A review of a minibinder against an Xcc1710-like protein

The target was an Xcc1710-like domain-containing protein from Pseudomonadota, possibly a single domain of the full protein.

Target sequence: MQIRLDMPSGQNVIRSYARGQVTINREIYRTSVLVSPERIVADWPPQSFVALAPAHFEPVAALAPEIVLIGTGARLRFPPPGLVEPLARAGIGFEIMDTGAACRTYNVLMAEGRRVVAALLMIEGEAD

The site spanned the target's N-terminal loop, including I3 and L5, strand residues R15 to Y17, I67 and E95 to M97, and a helical face from A101 to E112. The binder had 63 residues and three helices.

Starting binder sequence: RFGFDFDALSPADRAVWREAMSALPPDDEFTEASFRRLLEVFRERGKSGELRKFAEYLERLLQ

A model of the two together, with the target as the first chain:
Amino acid sequence: MQIRLDMPSGQNVIRSYARGQVTINREIYRTSVLVSPERIVADWPPQSFVALAPAHFEPVAALAPEIVLIGTGARLRFPPPGLVEPLARAGIGFEIMDTGAACRTYNVLMAEGRRVVAALLMIEGEAD
Amino acid sequence: RFGFDFDALSPADRAVWREAMSALPPDDEFTEASFRRLLEVFRERGKSGELRKFAEYLERLLQ
Repeated sequence: MQIRLDMPSGQNVIRSYARGQVTINREIYRTSVLVSPERIVADWPPQSFVALAPAHFEPVAALAPEIVLIGTGARLRFPPPGLVEPLARAGIGFEIMDTGAACRTYNVLMAEGRRVVAALLMIEGEAD
Repeated sequence: RFGFDFDALSPADRAVWREAMSALPPDDEFTEASFRRLLEVFRERGKSGELRKFAEYLERLLQ
């Protein structure tokens, strides 16, 4: 039995996630992606946590969100403080979590009507 | 919608939220089983504040 959150129609919804992919609406994304209720920015340049740089958060800030969810892949990883400087400079709140948690949290916040951006790195690694 | 304010979560409750969301298996959909697992965690660890609001929402959703 499927149970759905009360979601606004026409908003981007994260349907599922797995190693190496995230399904948004009905399309599979296999590279890093920014998701907001109104926009999907495919091919977000950093493809791994170690590749993240402050410049990568400029396009995130440009979406003018209330809150950013940073999905760090298979595990929660904490960026050094200067890494998210563009968000801090813009006064934008953020939360760090693994990508699966970020996907699920994004849907909750989107359904609540928040201006949220999920900045998602793909879940890495080999299947266990 | 259901009046949940993520920004009002305390640091401890945010950790509970992240742990609960991380513990769910990857799957193609947000299923009833997933929501029941969340509800179990939040009933145990979210007895007041915003986590309790979310637990109450899940209770209504699952009835």

All structures and outcomes here were computed, and none was measured in an experiment.

Round 1 made the replacement D28N in the loop after the binder's first helix, where the aspartate grazed target S16. Recognition of the target was predicted to deteriorate. The asparagine only brushed target R104. Losing a negative charge near that arginine may have mattered, but such faint contacts offered no firm explanation.

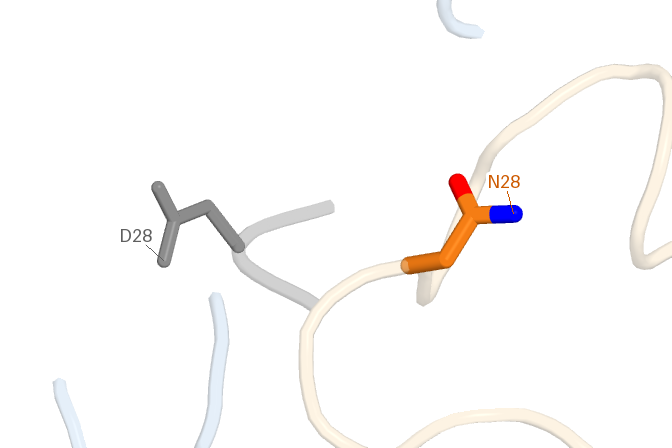
D28N, with the old binder laid onto the new pose, the old side chain gray and the new one orange; target residues, blue in close-ups, were too distant to draw. These views use one predicted model apiece and draw its polar contacts as dashes; the text goes by what most predictions agree on, which may be fewer bonds.

Round 2 combined W17F and M21L in the first helix. W17 hydrogen-bonded to target T105 and lay against T105 and V108, while M21 rested on target A101 and R104. The target was expected to be held more weakly. Leucine kept the methionine's partners, but phenylalanine, smaller and lacking the indole NH, retained only the packing on target T105. Binder F30 gained a backbone bond to target R15, while bonds to target E112 and a salt bridge to E95 disappeared. Losing tryptophan was a plausible cause, though neither replacement was tested alone.

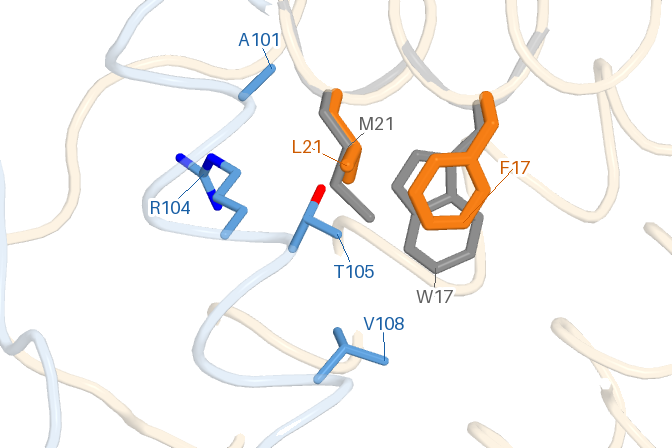
W17F and M21L with target A101, R104, T105 and V108.

Round 3 paired R1M with R18A. At the binder's N-terminus, R1 lay against target E112; in the first helix, R18 formed a salt bridge with target E95 and touched M97. Predicted binding worsened. Methionine contacted target E112 and G113, but alanine merely skimmed target A101. The lost R18 interactions may have outweighed gains elsewhere, although the two effects were not separated.

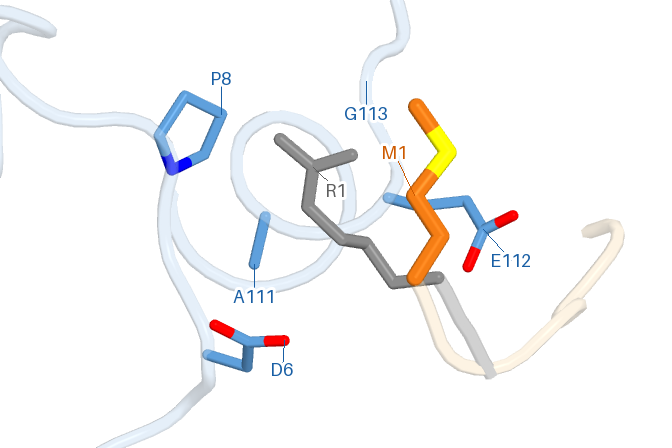
R1M with target D6, P8, A111, E112 and G113.

Round 4 introduced D27G and T31S in the loop between the first two helices. D27 scarcely reached target Y17, and T31 had no lasting partner. With both included, the binder was predicted to outbind the running best, and both were carried forward. The new residues made only glancing contacts, but the backbones of binder M21 and L24 bonded to target R104, and that of E29 to target R15. Binder F2 and G3 lost their bonds to target E112. Glycine's flexibility may have let the loop settle closer, though serine could also have contributed.

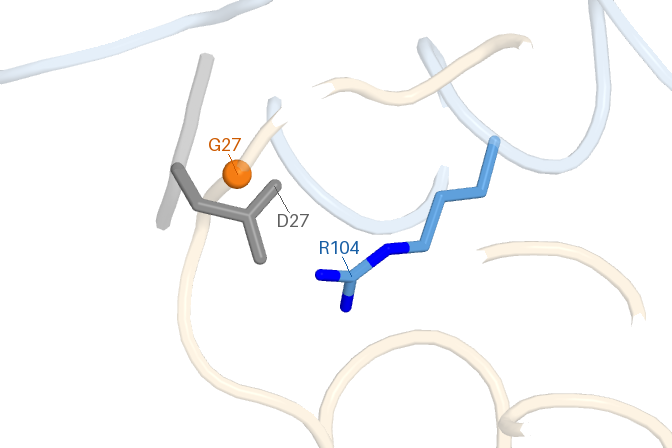
D27G with target R104.

Round 5 tried F6L in the binder's N-terminal loop, where the ring sat against target I67, E95, T105 and L109. All told, the variant's modelled binding was about the same, and F6 stayed. Leucine touched that patch only lightly, and binder R18 lost its salt bridge. The patch apparently tolerated a smaller hydrophobic group.

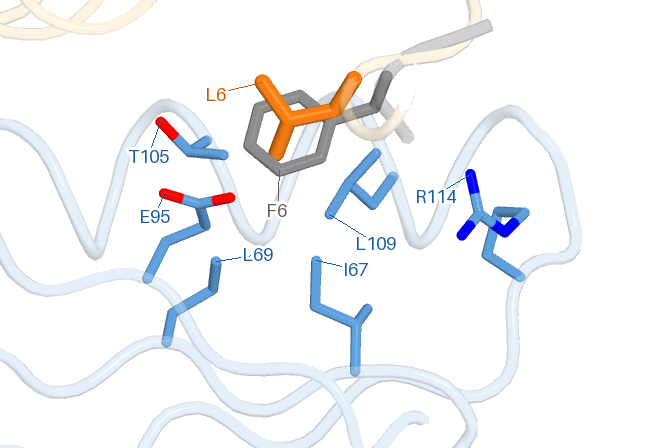
F6L with target I67, L69, E95, T105, L109 and R114.

Round 6 made E56R in the third helix, at a position with no persistent target contact. Recognition was predicted to improve, and the replacement joined the running best. Arginine found no steady partner either. Binder residues 1 to 3 gained hydrogen bonds to target E112, while M21 and L24 lost theirs to target R104. The charge reversal presumably acted indirectly, as no contact at this position explained it.

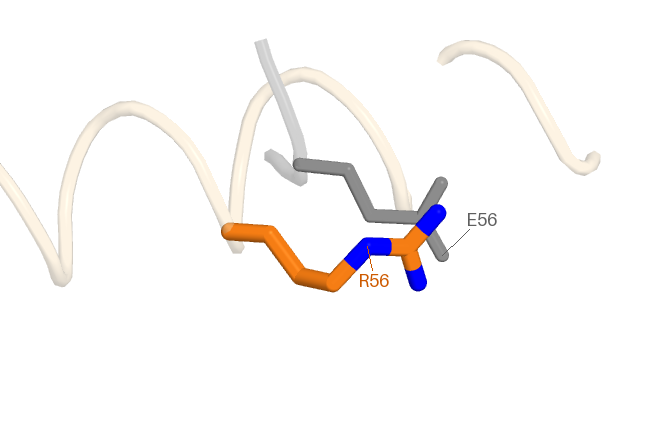
E56R, with no target residue near enough to draw.

Round 7 tested M21Q, at the first-helix methionine lying on target A101 and R104. The target was expected to be held about as tightly, and methionine was retained. Glutamine kept both contacts, suggesting that reach mattered more here than a strictly nonpolar tip.

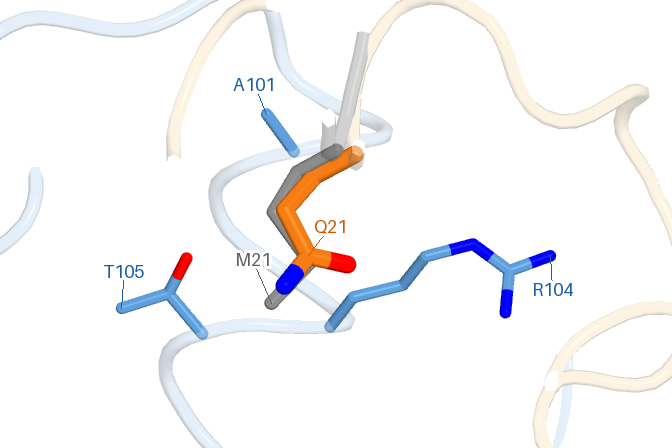
M21Q with target A101, R104 and T105.

Round 8 placed G3I in the binder's N-terminal loop, where the glycine backbone bonded to target E112. The computed consequence was poorer binding. Isoleucine preserved that bond and added packing on the glutamate, but neighbouring F2 lost its own bond to it. A branched side chain may have restricted the loop's shape.

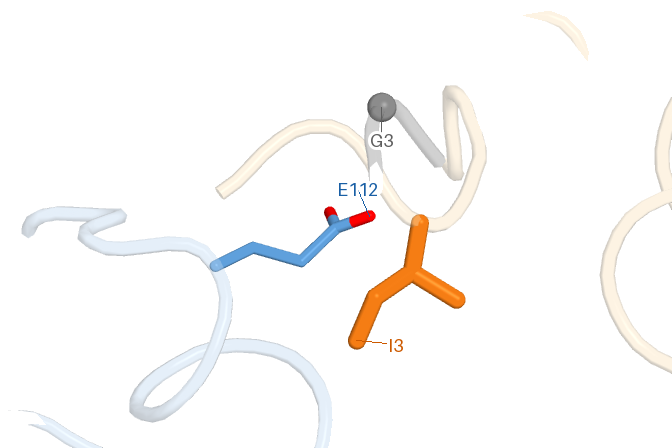
G3I with target E112.

Round 9 made L61E in the third helix, where leucine leaned on target I3. With this replacement, the binder was predicted to underperform the running best. Glutamate hardly reached target I3 and R4, probably because a carboxylate was a poor substitute in a hydrophobic contact.

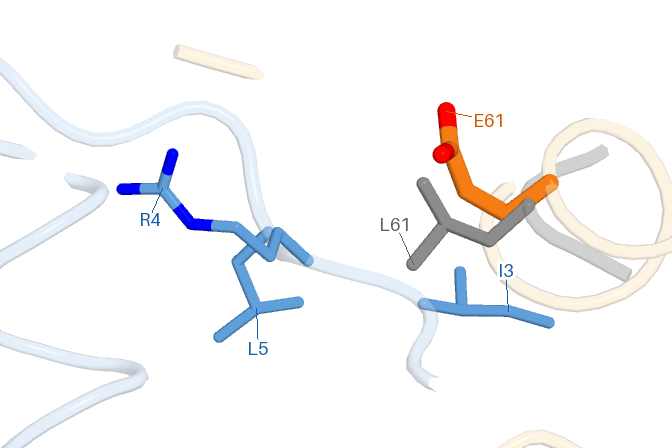
L61E with target I3, R4 and L5.

Round 10 tried Y57E, one helical turn earlier, where tyrosine rested against target L5. Overall, the variant was predicted to bind far more weakly. Glutamate made no lasting contact, and binder L61 also came away from target I3. The ring seemed to support a larger hydrophobic contact with the target's N-terminal loop.

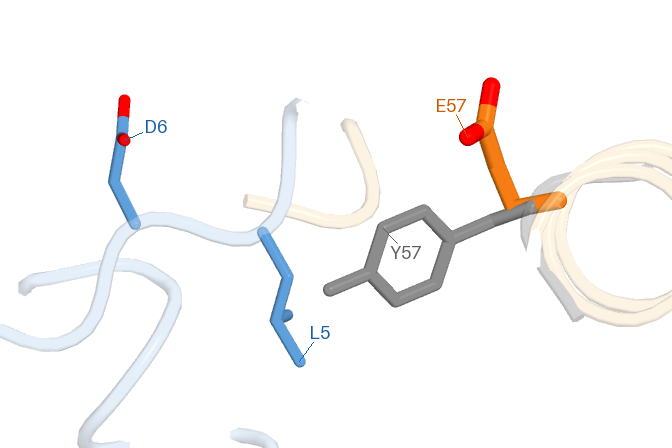
Y57E with target L5 and D6.

Round 11 introduced E32R in the second helix. E32 shared a backbone bond with target M1 and lay against M1 and I3. Predicted recognition continued essentially unaltered, and E32 remained. Arginine moved onto target L5, while elsewhere the binder exchanged bonds to target E112 for bonds to R104. These changes may have offset each other.

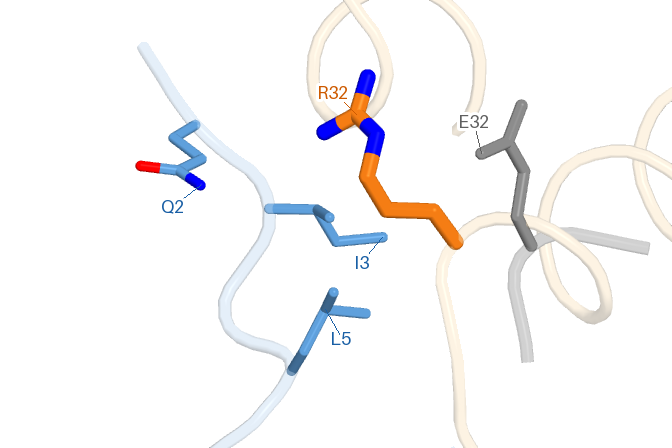
E32R, with the old binder laid onto the new pose, beside target Q2, I3 and L5.

Round 12 tested F30M in the central loop. F30 nestled among target L5, M7, V13 and R15, with a backbone bond to target I3. The modelled hold on the target was about equally tight, so the running best stood. Methionine reproduced all those contacts, suggesting that hydrophobic bulk sufficed without an aromatic ring.

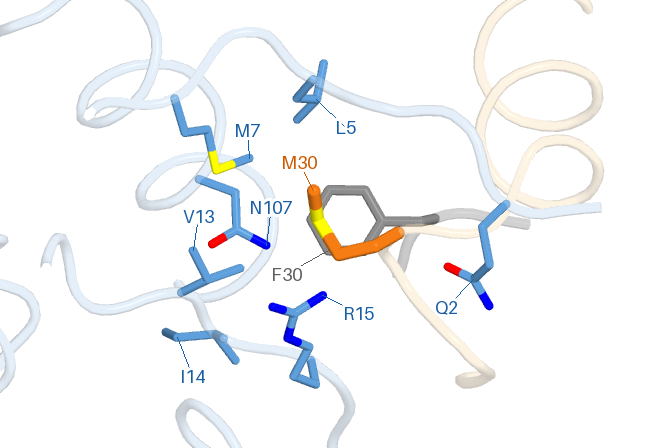
F30M with target residues including L5, M7, V13 and R15.

Round 13 made F30K, replacing the same ring amid target L5, M7, V13 and R15. Binding worsened in the prediction. Lysine kept the backbone bond but packed only against target M7, and brought its positive charge near target R15. Lost packing and repulsion probably both contributed.

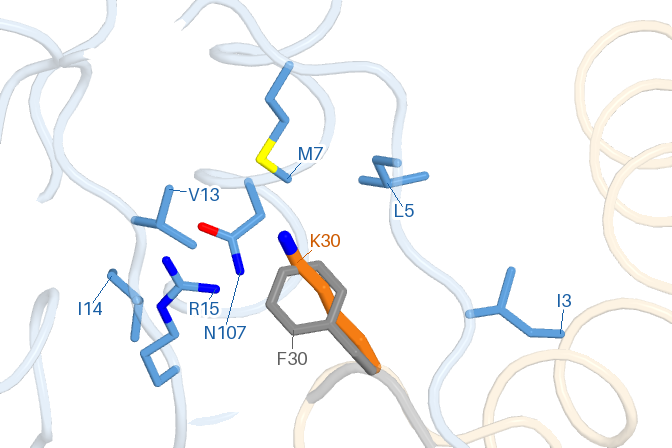
F30K with target residues including I3, L5, M7, V13 and R15.

Round 14 tried L61Y, returning to the third-helix leucine beside target I3. Carrying tyrosine, the binder was expected to bind less well than the running best. The new residue contacted target I3 and R4 and hydrogen-bonded to the R4 backbone, yet binder E29 lost its backbone bond to target R15. Accommodating the larger group may have disturbed the central loop.

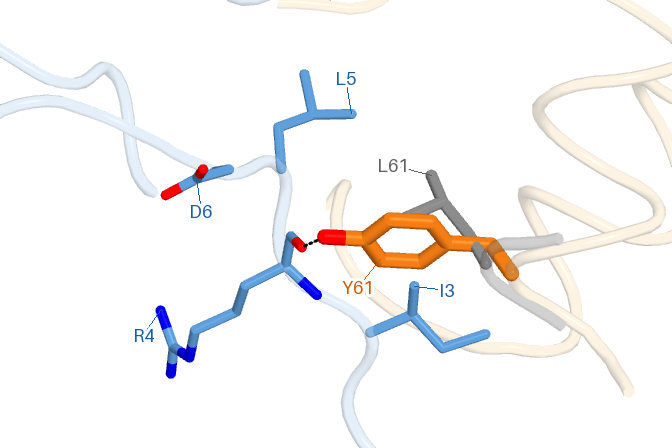
L61Y with target I3, R4, L5 and D6.

Round 15 combined two loop replacements, F4L and P26K. F4 had covered target V108, and P26 had lain against target Y17. Taken together, they gave far weaker predicted binding. Both packing contacts vanished: leucine made a backbone bond to target E112 instead, and lysine only grazed target R19 and R104. Binder G27 and E29 also lost their backbone pairing with target Y17 and R15. Exchanging rigid proline for a positive residue near arginines may have unseated the loop, but the share due to F4L was unknown.

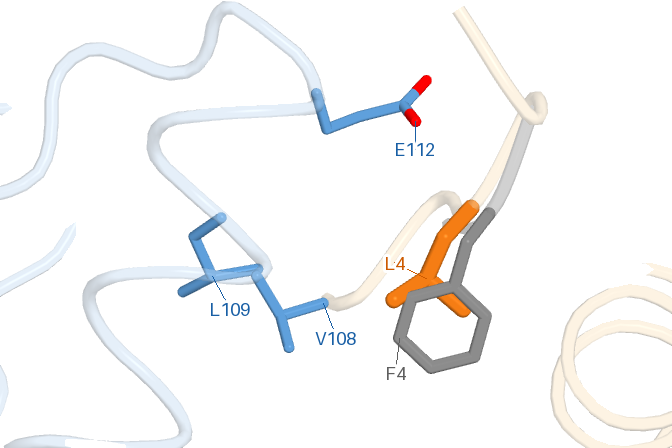
F4L with target V108, L109 and E112.

Round 16 made E29P in the central loop. E29 bonded through its backbone to target R15 and R104, lay against R104 and N107, and hydrogen-bonded to N107. Recognition was predicted to improve, and the replacement was kept. Proline, which lacks a backbone NH, gave up the bonds to target R15 and N107 but packed against R15 and R104 and retained the R104 bond. Binder P25 and G27 gained backbone bonds to target Y17 and S16, respectively. The ring probably steadied a loop shape that suited this strand.

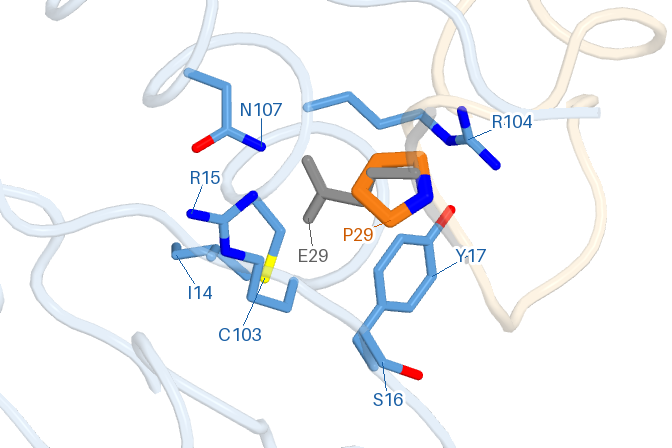
E29P with target residues including R15, S16, Y17, R104 and N107.

The best design overall carried D27G, E29P, T31S and E56R. It was predicted to bind far better than the start, with a confidently modelled interface.

Final binder sequence: RFGFDFDALSPADRAVWREAMSALPPGDPFSEASFRRLLEVFRERGKSGELRKFARYLERLLQ

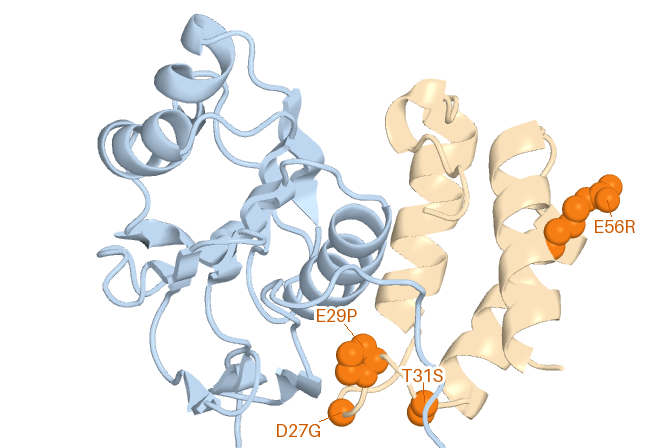
The whole final complex, with the target pale blue, the binder pale orange and side chains differing from the start as orange spheres.

The predictions favored hydrophobic cover for the target's N-terminal loop: binder Y57 on target L5, leucine rather than glutamate or tyrosine at 61 on target I3, and phenylalanine or methionine at 30. Charged replacements at all three positions fared worse. Along target R15 to Y17, they favored a loop presenting its backbone, with P26, G27, D28, P29 and S31, although only positions 28 and 29 were tested singly. Binder G3 was preferred to isoleucine beside target E112, and arginine to glutamate at 56, outside direct contact.

More tentatively, since the evidence came from paired replacements, the predictions favored keeping binder F4 and W17 as aromatic cover for target V108, with W17 also bonding to T105, and binder R18 as a positive partner for target E95. Binder positions 6, 21 and 32 each tolerated an alternative. Added local contacts were best avoided when they came with the loss of backbone bonds elsewhere, as with G3I and L61Y.